Substitutions in a nanobody against a Sutterellaceae signal peptide protein

Target, a signal peptide protein from Sutterellaceae (possibly a single domain of it): MLSSLAAYGDDNVRMEEKTVTVNDKALTVEVARTIEEQRKGLMFRTELAADRGMVFVFTPVRPVAMWMKNTLIDLDAAFLDEKGCIFRIASMKAKTLDLHRSKLPAAYVVETNGGWFDFHNVKPGDCFAGIKELRPRR

Starting nanobody, numbered sequentially along the chain: EVQLVESGGGLVQPGRSLTLSCAASGFTVSGYEMGWYRQAPGKQRELVAAIDSYGGETADSVKGRFTISRDNAKNSIYLQMNSLRPEDTALYYCARILGHPYVKPDVWGQGTQVTVSS

Computed backbone of the complex, before any changes:
């Protein structure tokens, strides 16, 4: 399955982008909705701009686990409830198989460069604005 | 009738190597995330290696010593274990994994015992 997977970096048009905010800090996120998009996530990215990230949208809300398989840069993950409020943040080391579990049902996960949440003083209890608008559409 | 069957375990001296095999039936391994887990007495089952169409990755605890591979023609995955240590003693399980963002096994084998002892 060589050639079709290499096209991920060339298929920017496939990923919807949106701006979300938390504590008045803006983040431009790619939106992962489908199973295929979510499985790939940020794999193989060699860099991610400081104000960019990815949001995973889960329907239905359920416990999830994130790992860093095939992921070349360190990331942080915020696990969000249906209101878009953070209930857990995990620091995730590149190319590791450690499981970072939500531990509670998550409606969204927001991934950023490692350190982004700490740098912007974003903590569990803080809520993203613009997140609820990402509900599944057909 | 989805099944995973492990083989290749045994008693081996420290510093030696073993290759574990896992034969799948009822589905095609190339279409899924596959992994090796291990469970030592009194411990929780832990993931040690995982492979998909993009390649394989190993846990930090075994990085540089273990390698996961796949043979699509035989519908099988393998775990090459080099430089074995007593702490690698465990029951080793093959699993089909629901990949990211769930990362949970949905099919397990029965396991094969690896014992590393003088």
């Amino acid at each position: 399955m060589l050639s079709s997977l290499a096209a991920y970096g060339d298929d920017n048009v496939r990923m919807e982008e949106k701006t979300v905010t938390v504590n008045d800090k803006a983040l431009t996120v790619e939106v992962a909705r489908t199973i295929e998009e979510q499985r790939k996530g940020l794999m193989f990215r060699t860099e991610l701009a400081a104000d960019r990230g990815m949001v995973f949208v889960f329907t239905p809300v359920r416990p999830v686990a994130m790992w860093m398989k095939n992921t070349l840069i360190d990331l942080d993950a915020a696990f969000l409830d249906e209101k878009g409020c953070i209930f857990r943040i995990a620091s995730m080391k590149a190319k590791t198989l450690d499981l970072h579990r939500s531990k509670l049902p998550a409606a969204y996960v927001v991934e950023t460069n490692g350190g982004w949440f700490d740098f912007h003083n974003v903590k569990p209890g803080d809520c993203f604005a613009g997140i609820k608008e990402l509900r599944p559409r057909r | 009738e989805v099944q995973l069957v492990e083989s290749g375990g045994g008693l081996v001296q420290p510093g030696r190597s073993l290759t574990l095999s896992c034969a799948a039936s009822g589905f095609t391994v190339s279409g899924y995330e596959m992994g090796w887990y291990r469970q030592a007495p009194g411990k929780q089952r832990e993931l040690v290696a995982a492979i998909d169409s993009y390649g394989g990755e190993t846990a930090d605890s075994v990085k540089g010593r273990f390698t996961i591979s796949r043979d699509n023609a035989k519908n099988s995955i393998y775990l090459q274990m080099n430089s074995l240590r007593p702490e690698d003693t465990a029951l080793y399980y093959c699993a089909r994994i629901l990949g990211h963002p769930y990362v949970k096994p949905d099919v397990w084998g029965q396991g094969t015992q690896v014992t590393v002892s003088s």

All structures and outcomes described here were predicted by computation, and no affinity was measured.

1. The mutant p.Glu57Met + p.Pro101Gly + p.Tyr102Phe ranked far lower than the starting design, which served as the first template. In the template, CDR2 residue Glu57 lay against target Lys69, Lys95 and Leu97. In CDR3, Pro101 shared a backbone hydrogen bond with target Ala65, and Tyr102 hydrogen-bonded to target Arg62. The mutant lost a charge, a rigid ring and a hydroxyl together and could not be placed reliably on the target, so no single cause could be assigned.

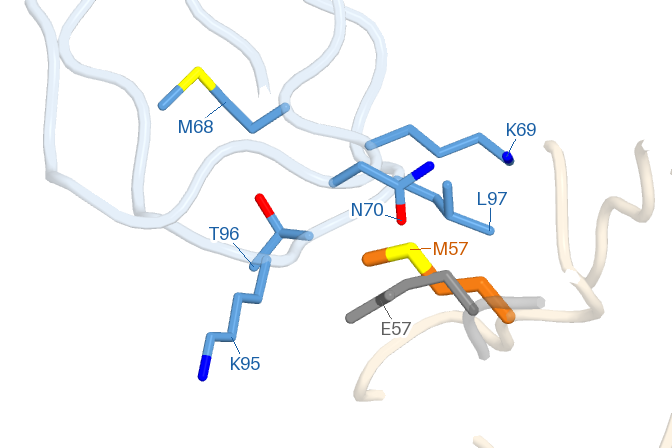
The substitution p.Glu57Met near target Lys69, Lys95 and Leu97, with the old side chain gray, the new one orange and target residues blue. Only one of the repeated predictions is pictured each time, with dashes for its possible hydrogen bonds; the text counts only contacts that most of the models share.

2. Predicted binding was much weaker for p.Asp52Leu + p.Tyr54His + p.Tyr102His. In the template's CDR2, Asp52 formed a salt bridge with target Lys69, while Tyr54 rested on target Met43 and Phe44. Leucine cannot pair with a charge, and histidine offers less nonpolar surface than tyrosine. Either loss, or the change beside target Arg62, may have mattered, but no dependable complex emerged.

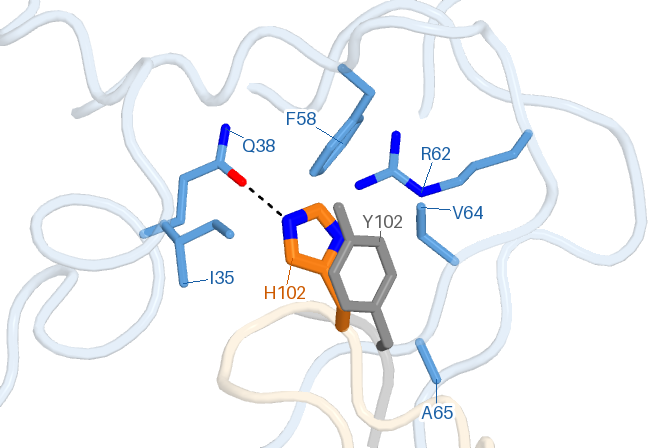
The substitution p.Tyr102His beside target Arg62 and Val64.

3. On its own, p.Pro101Gly was expected to reduce affinity sharply. Besides its backbone bond, the proline had fitted against target Gln38, Phe58 and Met66. Glycine removed that ring and made the backbone more flexible, and the mutant's position on the target was uncertain. This version of CDR3 apparently depended on proline for packing or shape.

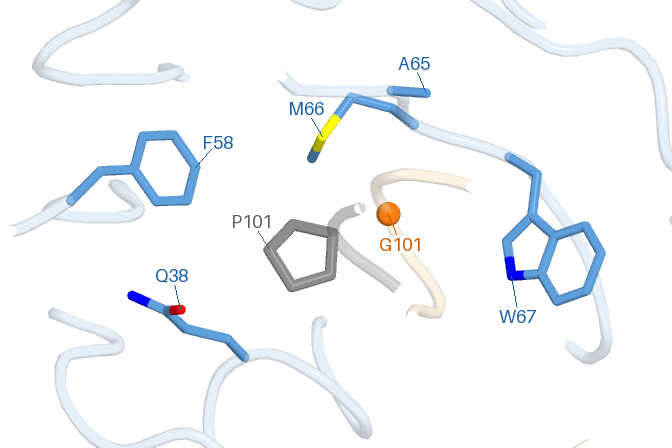
The substitution p.Pro101Gly, overlaid on the template's pose, with target Gln38, Phe58, Ala65 and Met66.

4. With p.Gly31Ser + p.Gly99Val + p.His100Asp, predicted affinity was higher, and this mutant became the template. In CDR3, His100 had hydrogen-bonded to the backbone of target Gln38 and contacted target Arg39, Phe56, Met66 and Trp67. Asp100 instead formed a salt bridge with target Arg62. Val99 reached target Arg39, whereas glycine had lacked a consistent partner, and CDR1 position 31 had none before or after. Elsewhere, binder Glu57 gained a salt bridge with target Lys95, binder Pro101 exchanged target Gln38 and Phe58 for Arg62, and binder Val103 left target Ala65. Better pairing with the target's positive charges was a plausible explanation, although no substitution was tested alone.

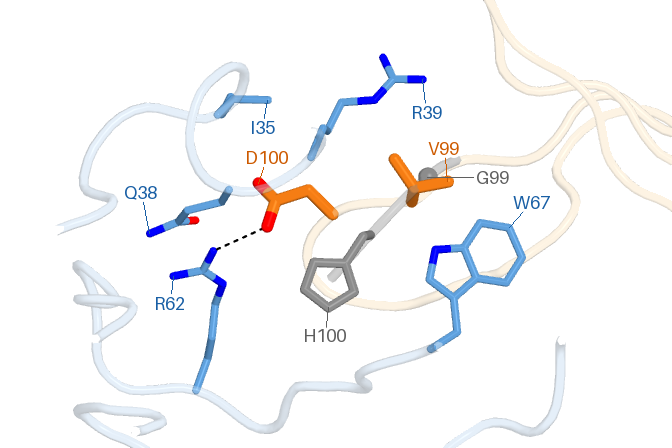
The substitutions p.His100Asp + p.Gly99Val near target Arg39 and Arg62, with the old binder overlaid on the new pose.

5. The mutant p.Glu57Leu was predicted to bind far more weakly than the new template. Leucine still lay against target Lys69, Lys95 and Leu97, and also reached Thr96. However, it gave up glutamate's salt bridge with target Lys95 and hydrogen bond to the backbone of target Asn70. Binder Lys63 also lost its bond to the target Lys95 backbone. New contacts, including a hydrogen bond from binder Asp52 to target Asn70, apparently did not compensate for these polar losses.

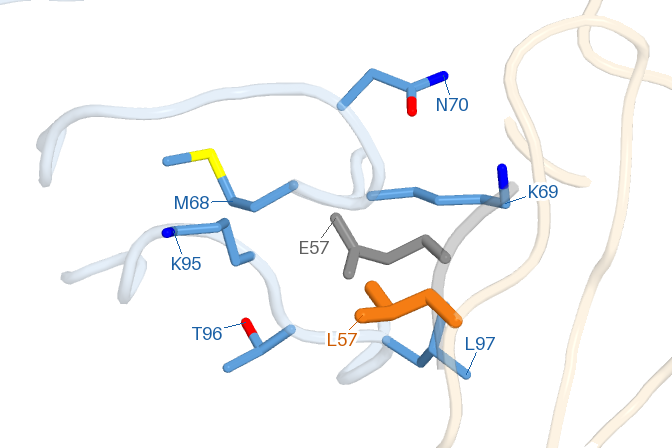
The substitution p.Glu57Leu among target Lys69, Asn70, Lys95, Thr96 and Leu97.

6. The combination p.Tyr54Arg + p.Pro101Gly + p.Tyr102Phe ranked much lower. In the template, Tyr54 leaned on target Lys40, Met43 and Phe44, Pro101 on target Arg62, and Tyr102 on target Pro63. Arginine may have been a poor match for a patch that combined nonpolar residues with a lysine. Without a trustworthy model of the complex, its effect could not be separated from those of the CDR3 changes.

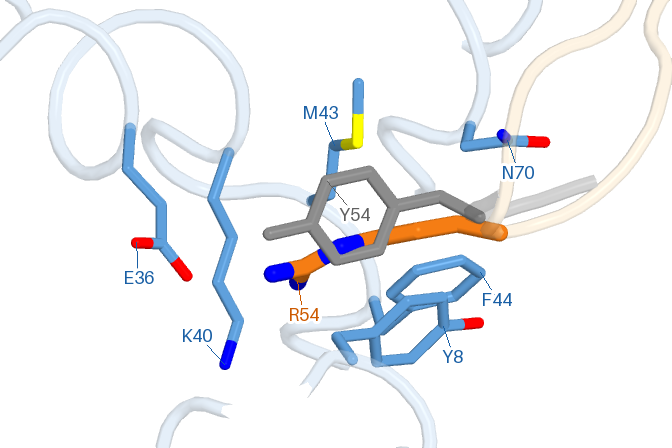
The substitution p.Tyr54Arg, overlaid on the template's pose, with target Lys40, Met43 and Phe44.

7. Predicted affinity was far lower for p.Glu33Pro + p.Gly56Glu + p.Thr58Arg. Glu33 in CDR1 had contacted target Trp67 and formed a salt bridge with target Lys69. In CDR2, Gly56 had only grazed target Asn70, as Thr58 had target Lys95 and Leu97. Proline removed a charge partner for the lysine and constrained the backbone, a possible cause, but the two added charges could also have interfered. The binding mode was unresolved.

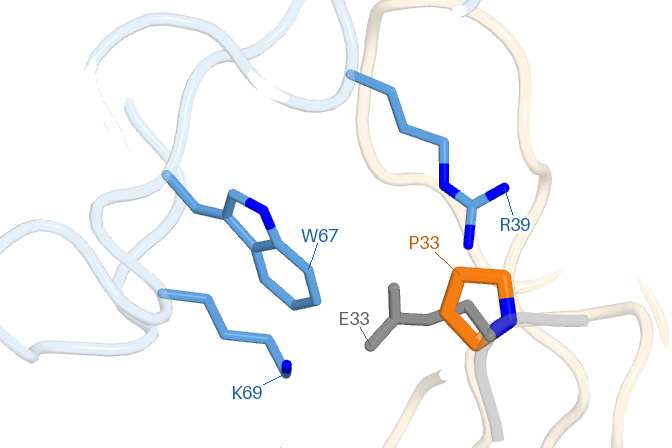
The substitution p.Glu33Pro with target Arg39, Trp67 and Lys69.

8. The substitution p.Glu57Asp was expected to reduce affinity greatly. Aspartate kept both the salt bridge with target Lys95 and the bond to the target Asn70 backbone, and binder Gly55 gained a backbone hydrogen bond to that asparagine. Being one methylene shorter, however, aspartate no longer rested on target Leu97. Together with the leucine mutant, this suggested that the position needed both charge and reach.

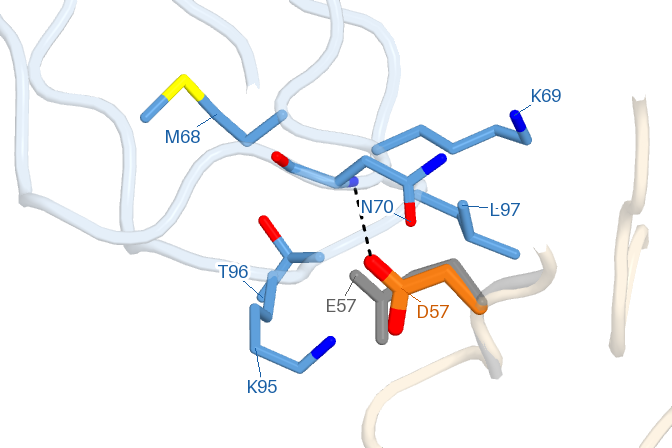
The substitution p.Glu57Asp near target Asn70, Lys95 and Leu97.

9. For p.Glu57Met + p.Pro101Gly + p.Lys104Ile, predicted binding was much weaker. Met57 behaved like leucine, lying along target Lys69, Lys95, Thr96 and Leu97 without glutamate's polar bonds. In CDR3, Gly101 merely brushed target Gln38, Phe56, Phe58 and Met66, Ile104 made a marginal new contact with target Pro63, and Val99 gained a backbone hydrogen bond to target Arg39. The resemblance to mutant 5 implicated the loss of glutamate without isolating it.

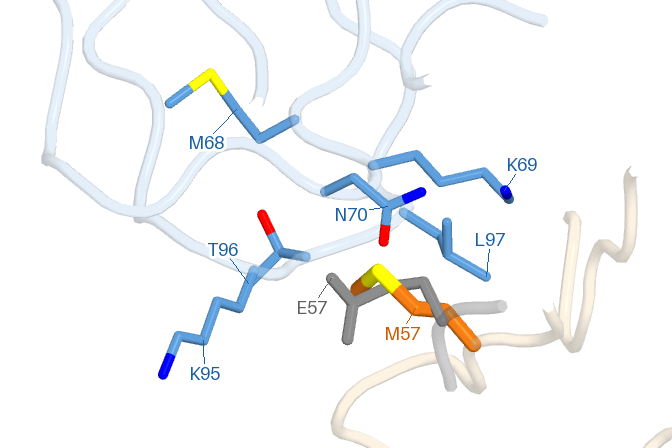
The substitution p.Glu57Met alongside target Lys69, Lys95, Thr96 and Leu97.

10. The mutant p.Ser53Asn + p.Ala59Tyr + p.Asp100Glu ranked far lower and had no well-defined placement. In the template, Ser53 made no lasting contact, Ala59 skimmed target Leu97, and Asp100 paired with target Arg62. Glutamate preserved the charge, so its extra length or the bulk of tyrosine in CDR2 may have been at fault. The contacts did not settle the matter.

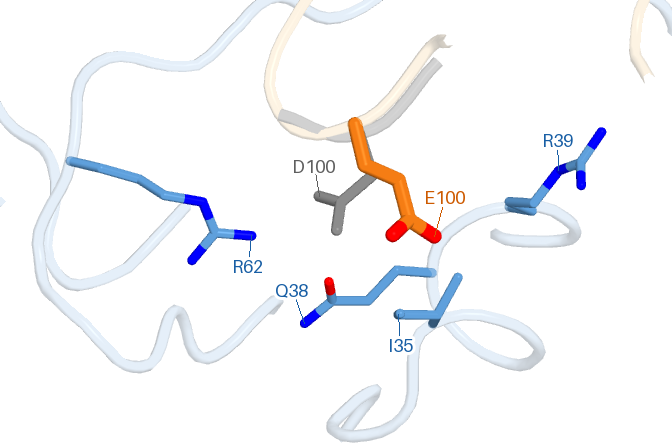
The substitution p.Asp100Glu, overlaid on the template's pose, with target Ile35, Arg39 and Arg62.

11. With p.Glu57Tyr, the nanobody was predicted to bind much more weakly. No convincing complex was found. A large neutral ring could not reproduce glutamate's salt bridge with target Lys95, and it may have crowded the space by target Lys69 and Leu97.

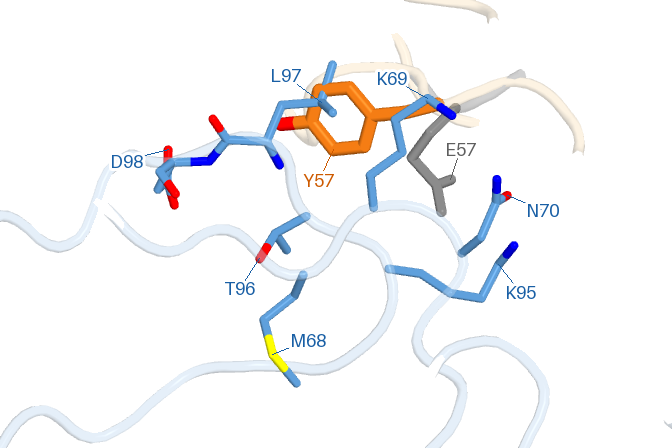
The substitution p.Glu57Tyr, overlaid on the template's pose, with target Lys69, Lys95 and Leu97.

12. The substitution p.Pro101Leu left predicted affinity essentially unchanged, and the template was retained. Proline had rested against target Arg62, whereas leucine made only glancing contact with target Arg62 and Pro63. In this template, the proline ring therefore seemed dispensable.

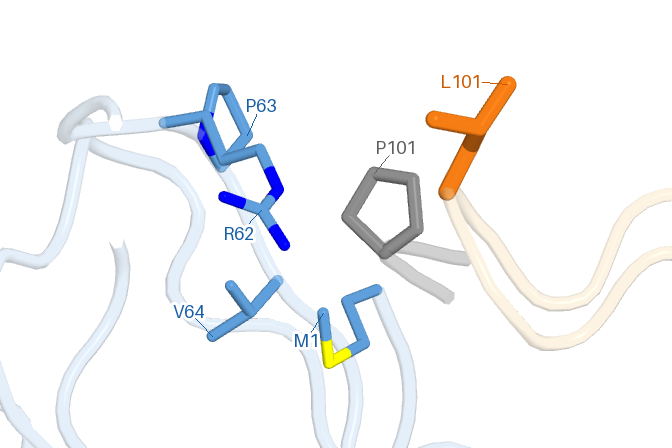
The substitution p.Pro101Leu next to target Arg62, Pro63 and Val64.

13. Together, p.Ala50Phe + p.Ala59Val + p.Val99Asp were expected to reduce affinity steeply. The small Ala50 of CDR2 had nestled among target Trp67, Lys69 and Leu97, where a phenyl ring probably lacked room. The mutant also enlarged binder Ala59 at the edge of target Leu97 and replaced the valine that lay on target Arg39. Its orientation was too uncertain to distinguish these effects.

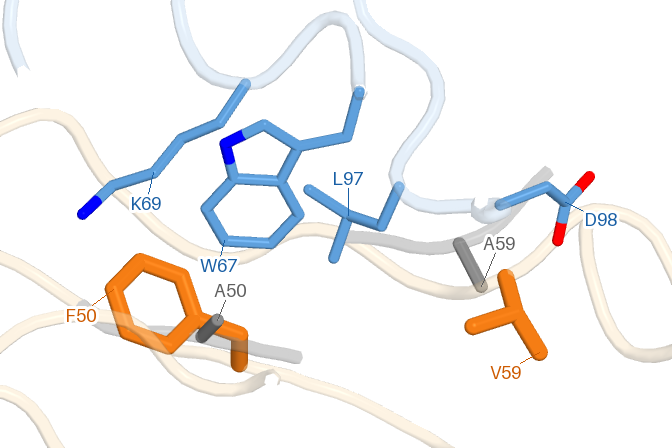
The substitutions p.Ala50Phe + p.Ala59Val with target Trp67, Lys69 and Leu97.

14. Made alone in the current template, p.Pro101Gly was predicted to bind more tightly and was carried forward. Proline's contact with target Arg62 gave way to a hydrogen bond between the backbones of Gly101 and target Ala65. Binder Asp100 added a backbone hydrogen bond to target Arg62, and framework Asp60 met target Thr96. The same substitution had ranked far lower in mutant 3, where proline already bonded to target Ala65 and packed differently. Once the substitutions of mutant 4 had altered the loop's contacts, flexibility may have let it recover that bond while holding the arginine. This also suggested that mutants 6 and 9 had suffered from their other substitutions, alone or combined with glycine.

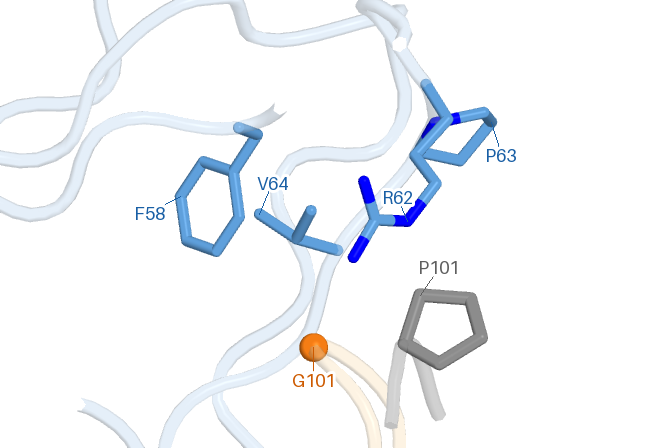
The substitution p.Pro101Gly near target Phe58, Arg62, Pro63 and Val64.

15. Against this template, p.Ala50Tyr + p.Asp52Arg + p.Gly101Glu ranked far lower. Binder Asp52 had formed salt bridges with target Arg39 and Lys69, so arginine there probably met repulsion. Tyrosine may have overfilled the space by target Trp67, and glutamate may have hindered the backbone geometry that let Gly101 bond to target Ala65. No reliable structure was available to test these ideas.

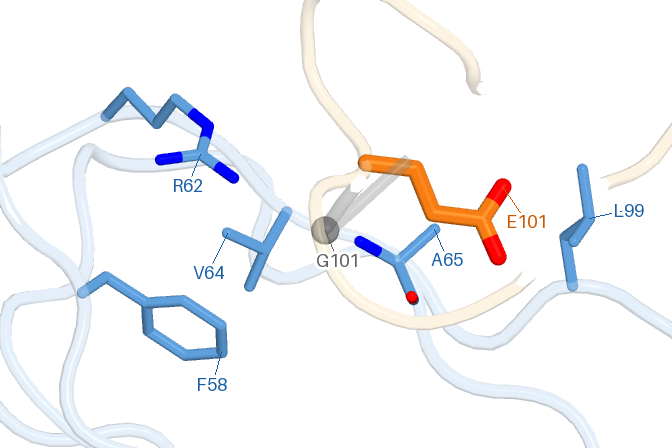
The substitution p.Gly101Glu with target Phe58, Arg62 and Ala65.

The best design overall was mutant 14, which carried p.Gly31Ser + p.Gly99Val + p.His100Asp + p.Pro101Gly. It ranked far higher than the starting nanobody, and its interface was predicted with confidence.

Final sequence: EVQLVESGGGLVQPGRSLTLSCAASGFTVSSYEMGWYRQAPGKQRELVAAIDSYGGETADSVKGRFTISRDNAKNSIYLQMNSLRPEDTALYYCARILVDGYVKPDVWGQGTQVTVSS

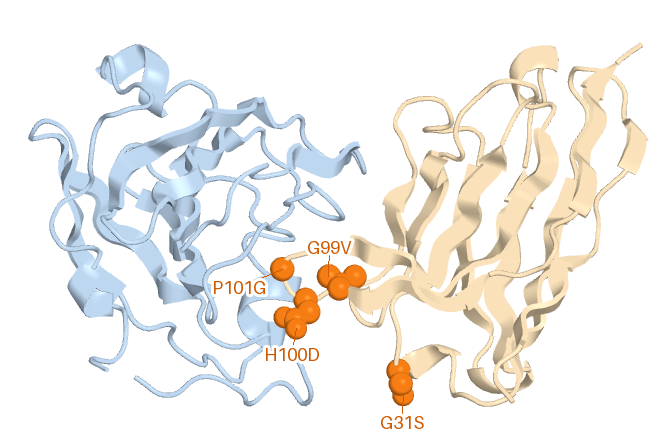
The final complex, with the target pale blue, the binder pale orange and side chains that differ from the start as orange spheres.

For this target, the predictions favored acidic binder residues facing its basic ones: Glu33 with target Lys69, Asp52 with target Arg39 and Lys69, Glu57 with target Lys95, Asp60 with target Lys93, and Asp100 with target Arg62. The evidence was clearest at position 57, where shorter, aliphatic and aromatic replacements for glutamate each ranked far lower.

Nonpolar contacts completed the modelled interface. Binder Leu47, Ala50, Val99 and Val103 gathered around target Trp67, binder Tyr54 covered target Met43 and Phe44, and binder Tyr102 lay on target Val64 and Ala65 while hydrogen-bonding to target Arg101. Glycine was favored at binder position 101, but only with the substitutions of mutant 4 in place. Bulk at binder position 50, loss of the acids at 33 and 52, and replacement of the tyrosines at 54 and 102 all appeared disfavored, although that evidence came only from combined substitutions.